# Reshaping a minibinder against CutA

The binder covers a patch of the bacterial cation tolerance protein CutA where a helix runs into a loop, beside a few strands. Glutamates dot this surface, with nonpolar side chains and exposed backbone between them.

Target sequence: MDLLAVFTTVANQGQADALARAAVEQRLAACVQTEAVRSTYRWHDEVTCEPEVRLMFKTSRARYPALEVLLLEQHPYELPAVFALPVVGATPEYLAWLRESLSA

Starting binder, 94 residues in four helices: GEVTPADLAEAERIVPRIRELHARIMATGSEVAFQRLGGVTSPEQVAGRIVRKLRRLLERYERAEDYPEEAVRFFQRRLHLYEIALRLLRERAQ

The two are predicted to dock like this:
Amino acid sequence: MDLLAVFTTVANQGQADALARAAVEQRLAACVQTEAVRSTYRWHDEVTCEPEVRLMFKTSRARYPALEVLLLEQHPYELPAVFALPVVGATPEYLAWLRESLSA
Amino acid sequence: GEVTPADLAEAERIVPRIRELHARIMATGSEVAFQRLGGVTSPEQVAGRIVRKLRRLLERYERAEDYPEEAVRFFQRRLHLYEIALRLLRERAQ
Repeated sequence: MDLLAVFTTVANQGQADALARAAVEQRLAACVQTEAVRSTYRWHDEVTCEPEVRLMFKTSRARYPALEVLLLEQHPYELPAVFALPVVGATPEYLAWLRESLSA
Repeated sequence: GEVTPADLAEAERIVPRIRELHARIMATGSEVAFQRLGGVTSPEQVAGRIVRKLRRLLERYERAEDYPEEAVRFFQRRLHLYEIALRLLRERAQ
């Protein structure tokens, strides 16, 4: 199983909880972790800093296309940041749990 | 246009999800976050945004040619259903 860590950011915890619940219920992610972050970026020639909530989805390459569609369907942002990092290693028992969680 | 009864039933279940997403967008309290929401003010605009995103995603996957055909069919199905949901929302908005 090719494990991915998929990231996106939303404006508040309620939005994050909605995405996380949808992904786990549909078995598109084995688990989702959220964390409060502060995002610094340029907007209309000014540097802005705003609070956001970042989500990390643990999923597989096989599930990623469906997870990506879920995020595009349900993400509140017009142009959400969605990207994935490969997980190069994990313990065998953890991988087995993830595989079972993504299986119907 | 081949809109089956099953397509319509699925699209009808999508409509309330679009309305809920619209409500979440309108409840966002940050002006900067609101601008990242694209300034949408109605469920029809939210549906239109989703349709555009799915079309762009489908075009990218078809150009890549290294994605499984079943993934492309899945995206085509979702796009079809959201196009129906958009029509329903427009009709009900008058």

All structures and outcomes here are computed, and none has been measured. Each design is compared with the parent sequence, the best one so far. Residues belong to the binder unless marked as the target's.

## 1. L21N and R49L

Are L21N and R49L together a gain or a loss for binding?

Prediction: Seemingly a loss. In the parent sequence, L21 in helix 1 rests against target Q74, while R49 in helix 3 forms a salt bridge with target E78 and a hydrogen bond to the backbone of target P76. The variant cannot be placed reliably, and neither replacement can be blamed alone.

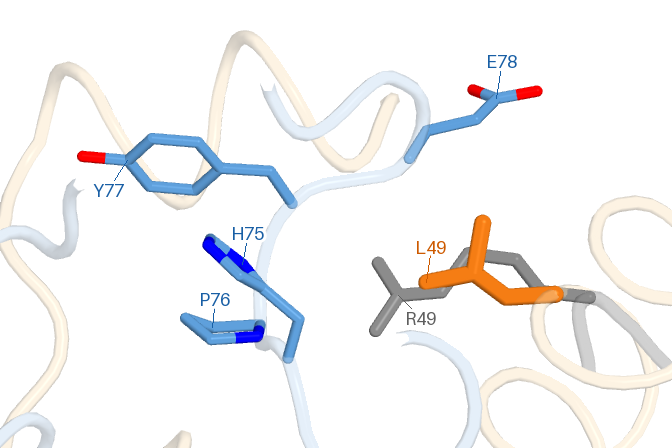
R49L is shown near target H75, P76, Y77 and E78, with the old side chain gray, the new one orange and the target's residues blue. Here and below, any dashes link polar atoms that lie close in one sampled model; the discussion ignores those that don't recur across predictions.

## 2. F75Y

Does F75Y push affinity up or down?

Prediction: Neither direction, it seems. Either ring, in helix 4, lies against target P65 and V69. Tyrosine adds a hydrogen bond to target E68, and R36 gains contact with target Y41 and W43, to no evident benefit. F75 stays.

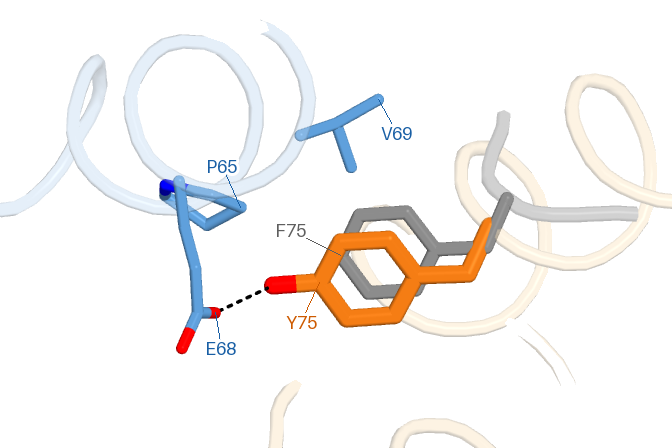
F75Y is shown beside target P65, E68 and V69.

## 3. R49Y

Is R49Y harmful or helpful?

Prediction: Very harmful, apparently. Tyrosine cannot reproduce arginine's salt bridge with target E78, and no dependable binding arrangement emerges. A rigid, bulky ring may fit poorly against this target loop.

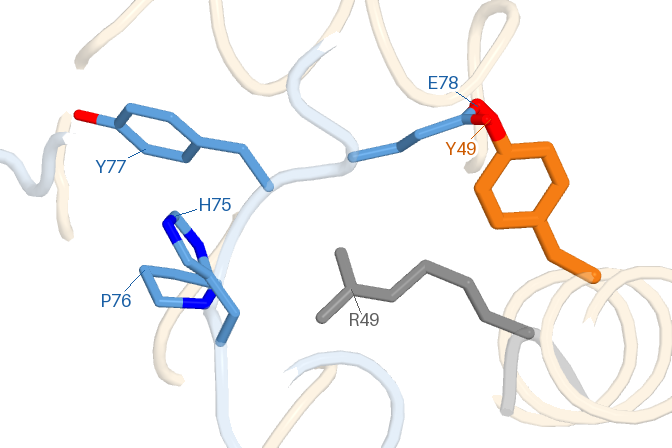
R49Y is shown with target H75, P76, Y77 and E78.

## 4. R36K and R49L

How does predicted affinity change with R36K and R49L?

Prediction: It falls. R36 in helix 2 normally pairs with target E52, leans on target Y77 and bonds backbone to backbone with target E78. Lysine keeps the charge with less reach, and leucine removes the charge at 49. The complex is too uncertain to show which matters, although both designs containing R49L fare worse.

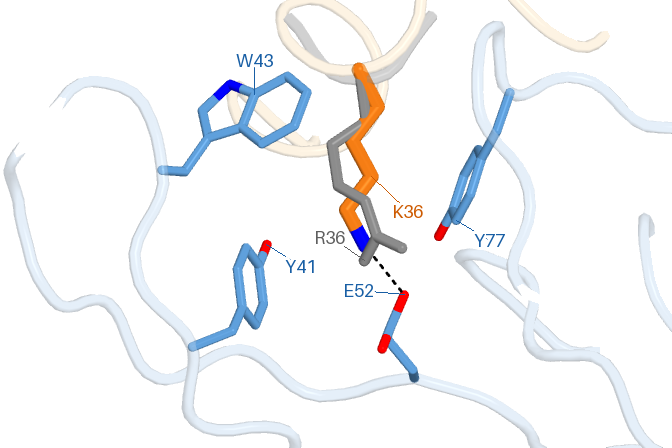
R36K is shown among target Y41, W43, E52 and Y77.

## 5. Y82N

Would you call Y82N a gain or a loss for binding?

Prediction: Seemingly a large gain. Asparagine in helix 4 keeps the hydrogen bond to target E73 without pressing a ring against it. L54 now meets target V69 and R36 meets target Y41 and W43, though R49 loses its salt bridge. The smaller side chain may let the helices settle more comfortably. Y82N is carried forward.

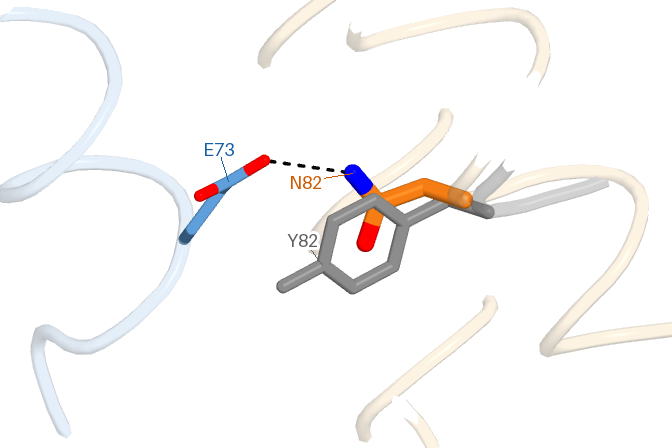
Y82N is shown next to target E73.

## 6. L37A and P68D

Do L37A and P68D move affinity up or down?

Prediction: Up. L37 in helix 2 sits against target P76 and Y77, which alanine only grazes. Position 68, in a loop, has no lasting target contact before or after. R49 and K53 gain hydrogen bonds to the target backbone at H75 and E78 respectively, while the bonds from T28 to target Q15 and K53 to target L72 disappear. Either replacement could be responsible, and both join the parent sequence.

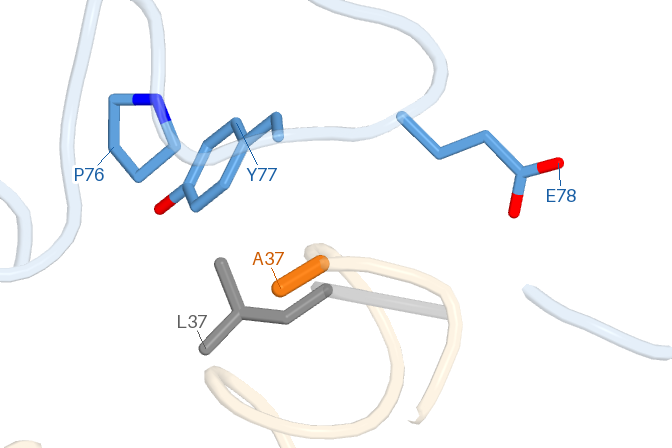
L37A is shown beside target P76, Y77 and E78.

## 7. V32H

Does V32H harm or help binding?

Prediction: Neither, apparently. V32 in helix 2 touches target E50. Histidine keeps that contact, reaches target W43 and hydrogen-bonds to target Y41. The cost of taking a polar ring out of water may cancel these additions, and V32 remains.

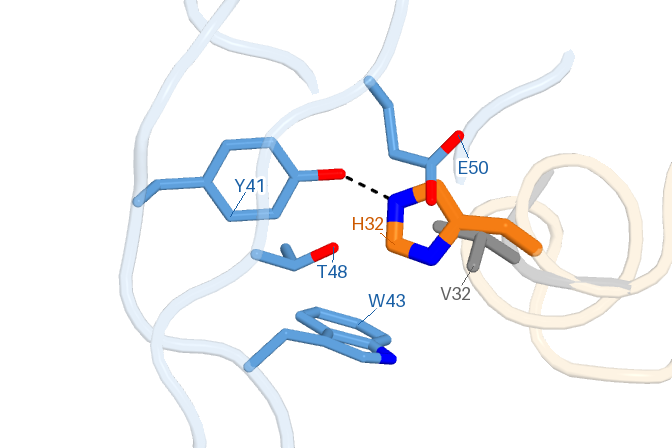
V32H is shown with target Y41, W43, T48 and E50.

## 8. A33L and K53F

What happens to predicted affinity with A33L and K53F?

Prediction: It falls sharply. A33 in helix 2 only brushes target A11 and Y77, but K53 in helix 3 lies along target L72 and E78 and bonds to the target backbone at Y77 and E78. A phenylalanine side chain cannot donate those hydrogen bonds, and leucine may crowd its neighbors. With no trustworthy structure for the variant, both explanations remain open.

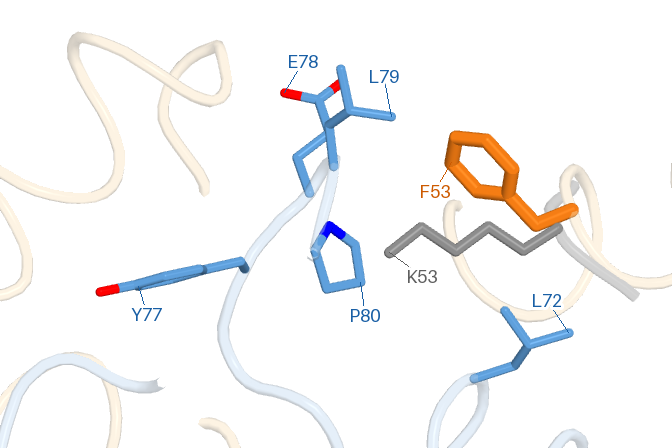
K53F, with the variant laid onto the parent's pose, is shown near target L72 and Y77 to P80.

## 9. R17Q and K53R

Do R17Q and K53R amount to a gain or a loss for binding?

Prediction: Seemingly a loss. In helix 1, glutamine gives up R17's salt bridge with target E73 and most of its contact with target Q74. R53 still bonds to the target backbone, now at L72 and Y77, and trades contact with target E78 for target P80. R49 also loses its bond to target H75. The missing charge pair is a plausible cause, but the replacements are not separated.

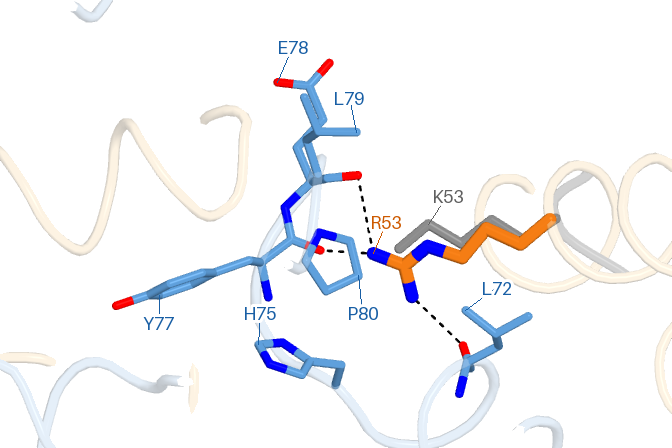
K53R is shown with target L72, H75 and Y77 to P80.

## 10. L21Y

Does L21Y send affinity up or down?

Prediction: Down, by a wide margin. Leucine nestles against target Q74 and P76. Tyrosine spreads across target E73 to P76 and bonds to the backbone of target H75, while R49 loses its bonds to target H75 and P76. Despite touching more, the ring probably disturbs the fit against the loop.

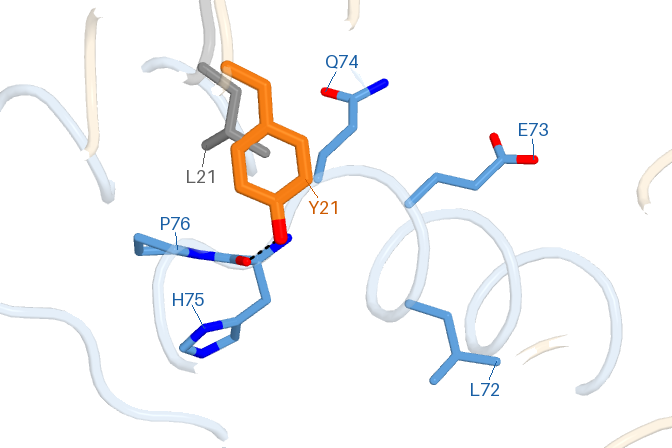
L21Y is shown along target L72 to P76.

## 11. Y61R

Is Y61R harmful or helpful?

Prediction: Neither, apparently. Y61 in helix 3 hardly reaches target P65 and E68, whereas arginine forms a salt bridge with that glutamate. Elsewhere, R49 loses its bonds to the target backbone, and K53 shifts one from target E78 to target L72. These changes may offset each other, and Y61 is retained.

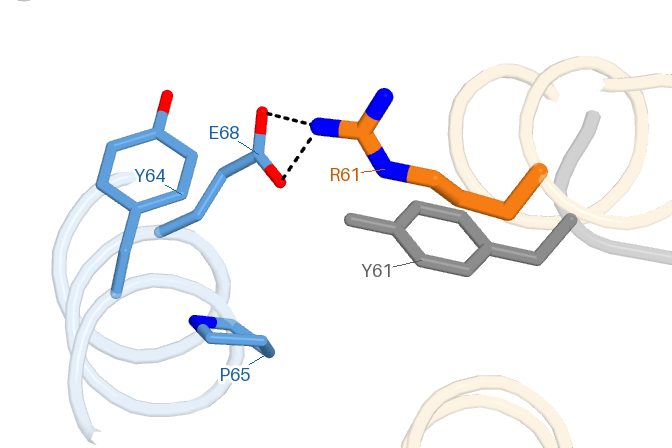
Y61R is shown near target Y64, P65 and E68.

## 12. R49Q

How does predicted affinity respond to R49Q?

Prediction: It rises. Glutamine stays against target E78 but drops arginine's bonds to the target backbone at H75 and P76. K53 moves a hydrogen bond from target E78 to target L72, and L54 gains contact with target E73. Arginine's salt bridge is already absent in this parent sequence, so a shorter, flexible polar residue may fit well where tyrosine does not. R49Q is kept.

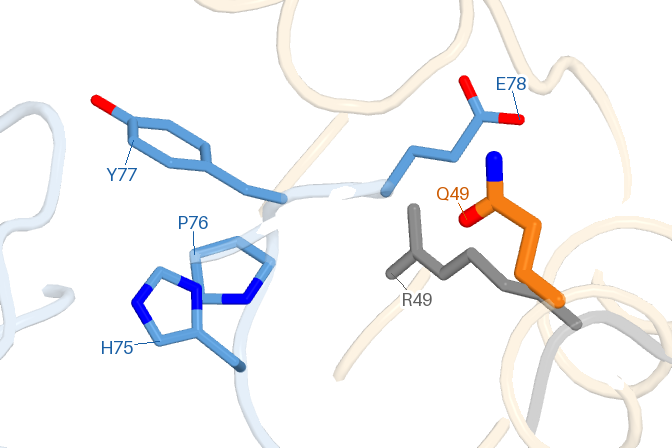
R49Q is shown beside target H75, P76, Y77 and E78.

## 13. F75I

In your view, is F75I a gain or a loss for binding?

Prediction: Seemingly a gain. Phenylalanine covers target P65 and V69, while isoleucine merely skims the valine. Y61 now settles against target P65, suggesting that removing one ring makes room for another. F75I enters the parent sequence.

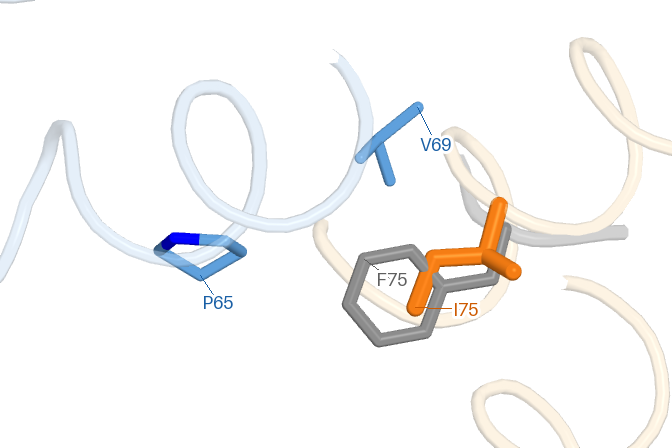
F75I is shown with target P65 and V69.

## 14. V32A

Does V32A push affinity up or down?

Prediction: Neither way, it seems. Alanine touches target E50 as valine does. With histidine also neutral, size appears to matter little here. The replacement is not kept.

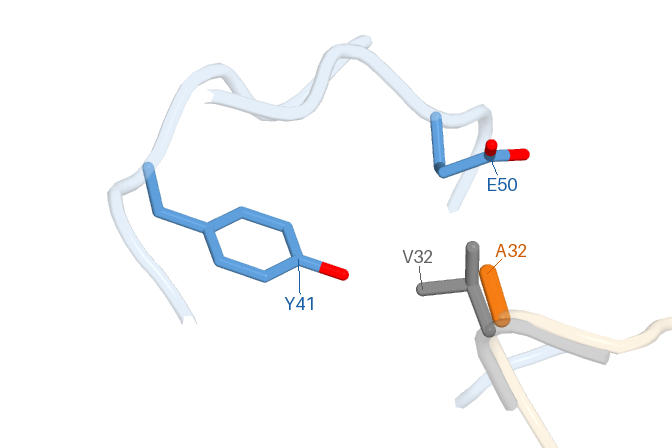
V32A is shown near target Y41 and E50.

## 15. D68L

Is D68L a harm or a help to binding?

Prediction: A serious harm, apparently. D68 makes only glancing contact with target P65, and the leucine variant has no reliable placement. Contacts do not explain the drop. Perhaps aspartate and the original proline, both common in turns, support a loop shape that leucine does not.

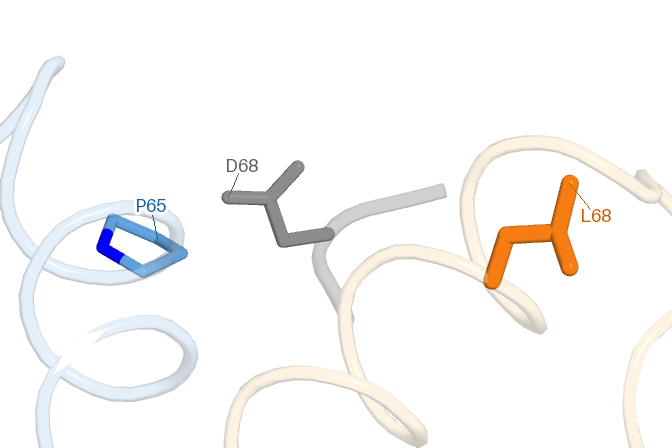
D68L, with the variant laid onto the parent's pose, is shown near target P65.

## 16. R24A

What does R24A do to predicted affinity?

Prediction: It holds steady. R24 in helix 1 rests on target Q15 and A18, and alanine retains just a trace of the first contact. That patch seems to contribute little. The parent sequence keeps R24.

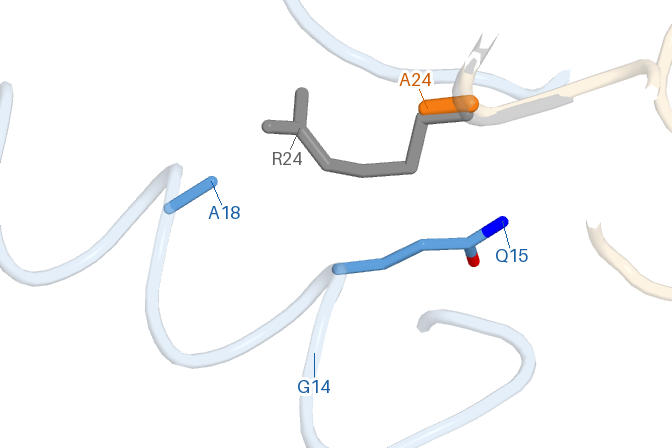
R24A is shown beside target G14, Q15 and A18.

## 17. I75Y

Is the I75Y variant a gain or a loss for binding?

Prediction: Seemingly a loss. Where isoleucine scarcely meets the target, tyrosine covers target P65 and V69 and hydrogen-bonds to target E68. However, Y61 loses its hold on target P65 and E68, and R60 loses its salt bridge with target E68. A ring here appears to compete with helix 3, consistent with tyrosine matching phenylalanine and both trailing isoleucine.

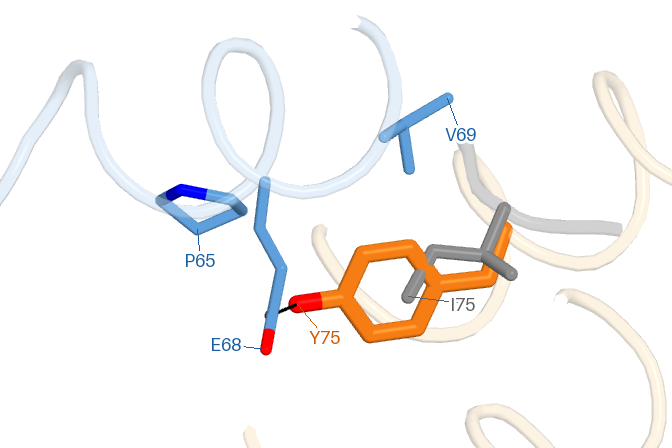
I75Y is shown with target P65, E68 and V69.

## 18. A37R

Does A37R move affinity up or down?

Prediction: Neither direction, it seems. Like alanine, arginine only grazes the target loop, forming no salt bridge with target E78. New contacts from V32 to target E52 and from R36 to the backbone of target L79 bring no clear advantage. A37 stays.

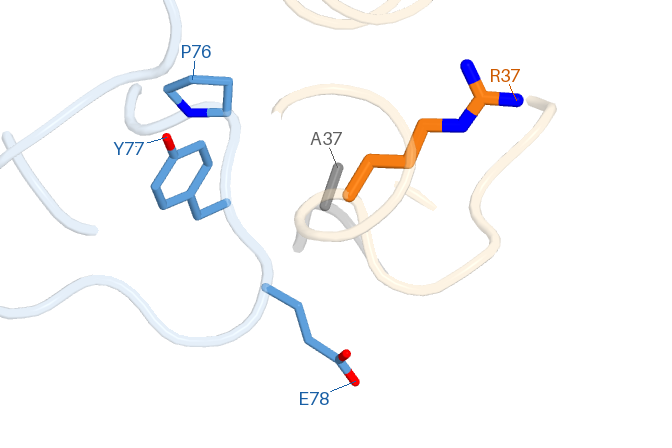
A37R is shown near target P76, Y77 and E78.

## Which design comes out best?

Design 13, carrying L37A, R49Q, P68D, F75I and Y82N, is predicted to bind far better than the start, and its interface is modelled with confidence.

Final sequence: GEVTPADLAEAERIVPRIRELHARIMATGSEVAFQRAGGVTSPEQVAGQIVRKLRRLLERYERAEDYDEEAVRFIQRRLHLNEIALRLLRERAQ

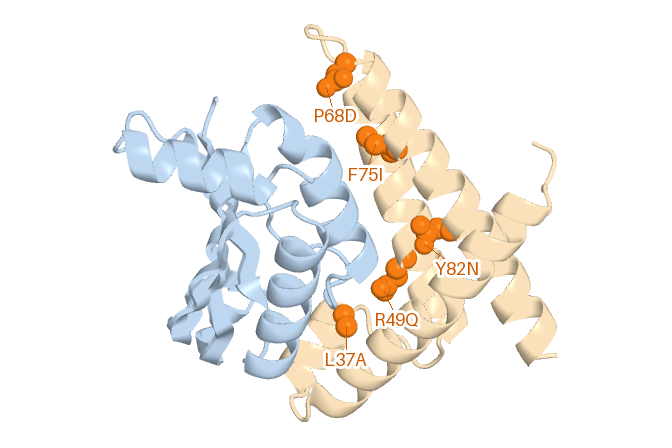
The final complex is shown with the target pale blue, the binder pale orange and the side chains that differ from the start as orange spheres.

## What does this target want from a binder?

Along the target helix, the predictions favor nonpolar contact bordered by polar partners. L54, L57 and F74 cover the area around target V69 and L72. R17, R78 and a small polar N82 meet target E73, while R60 and Y61 engage target E68. Several of these roles rest on the modelled structure alone.

At the target loop, the favored arrangement has leucine at 21, a flexible polar glutamine at 49, and lysine at 53 donating hydrogen bonds to the backbone. R36 links this loop to target E52 on a strand. Positions 17, 36 and 53 are changed only in paired replacements, so their individual importance is less certain.

The predictions argue against tyrosine at 21, 49 and 82, aromatic rings at 75, and leucine in place of the loop aspartate at 68. Positions 24, 32 and 37 tolerate the replacements tried. Overall, they favor side chains that leave their neighbors room to fit, even when a larger one would touch more of the target.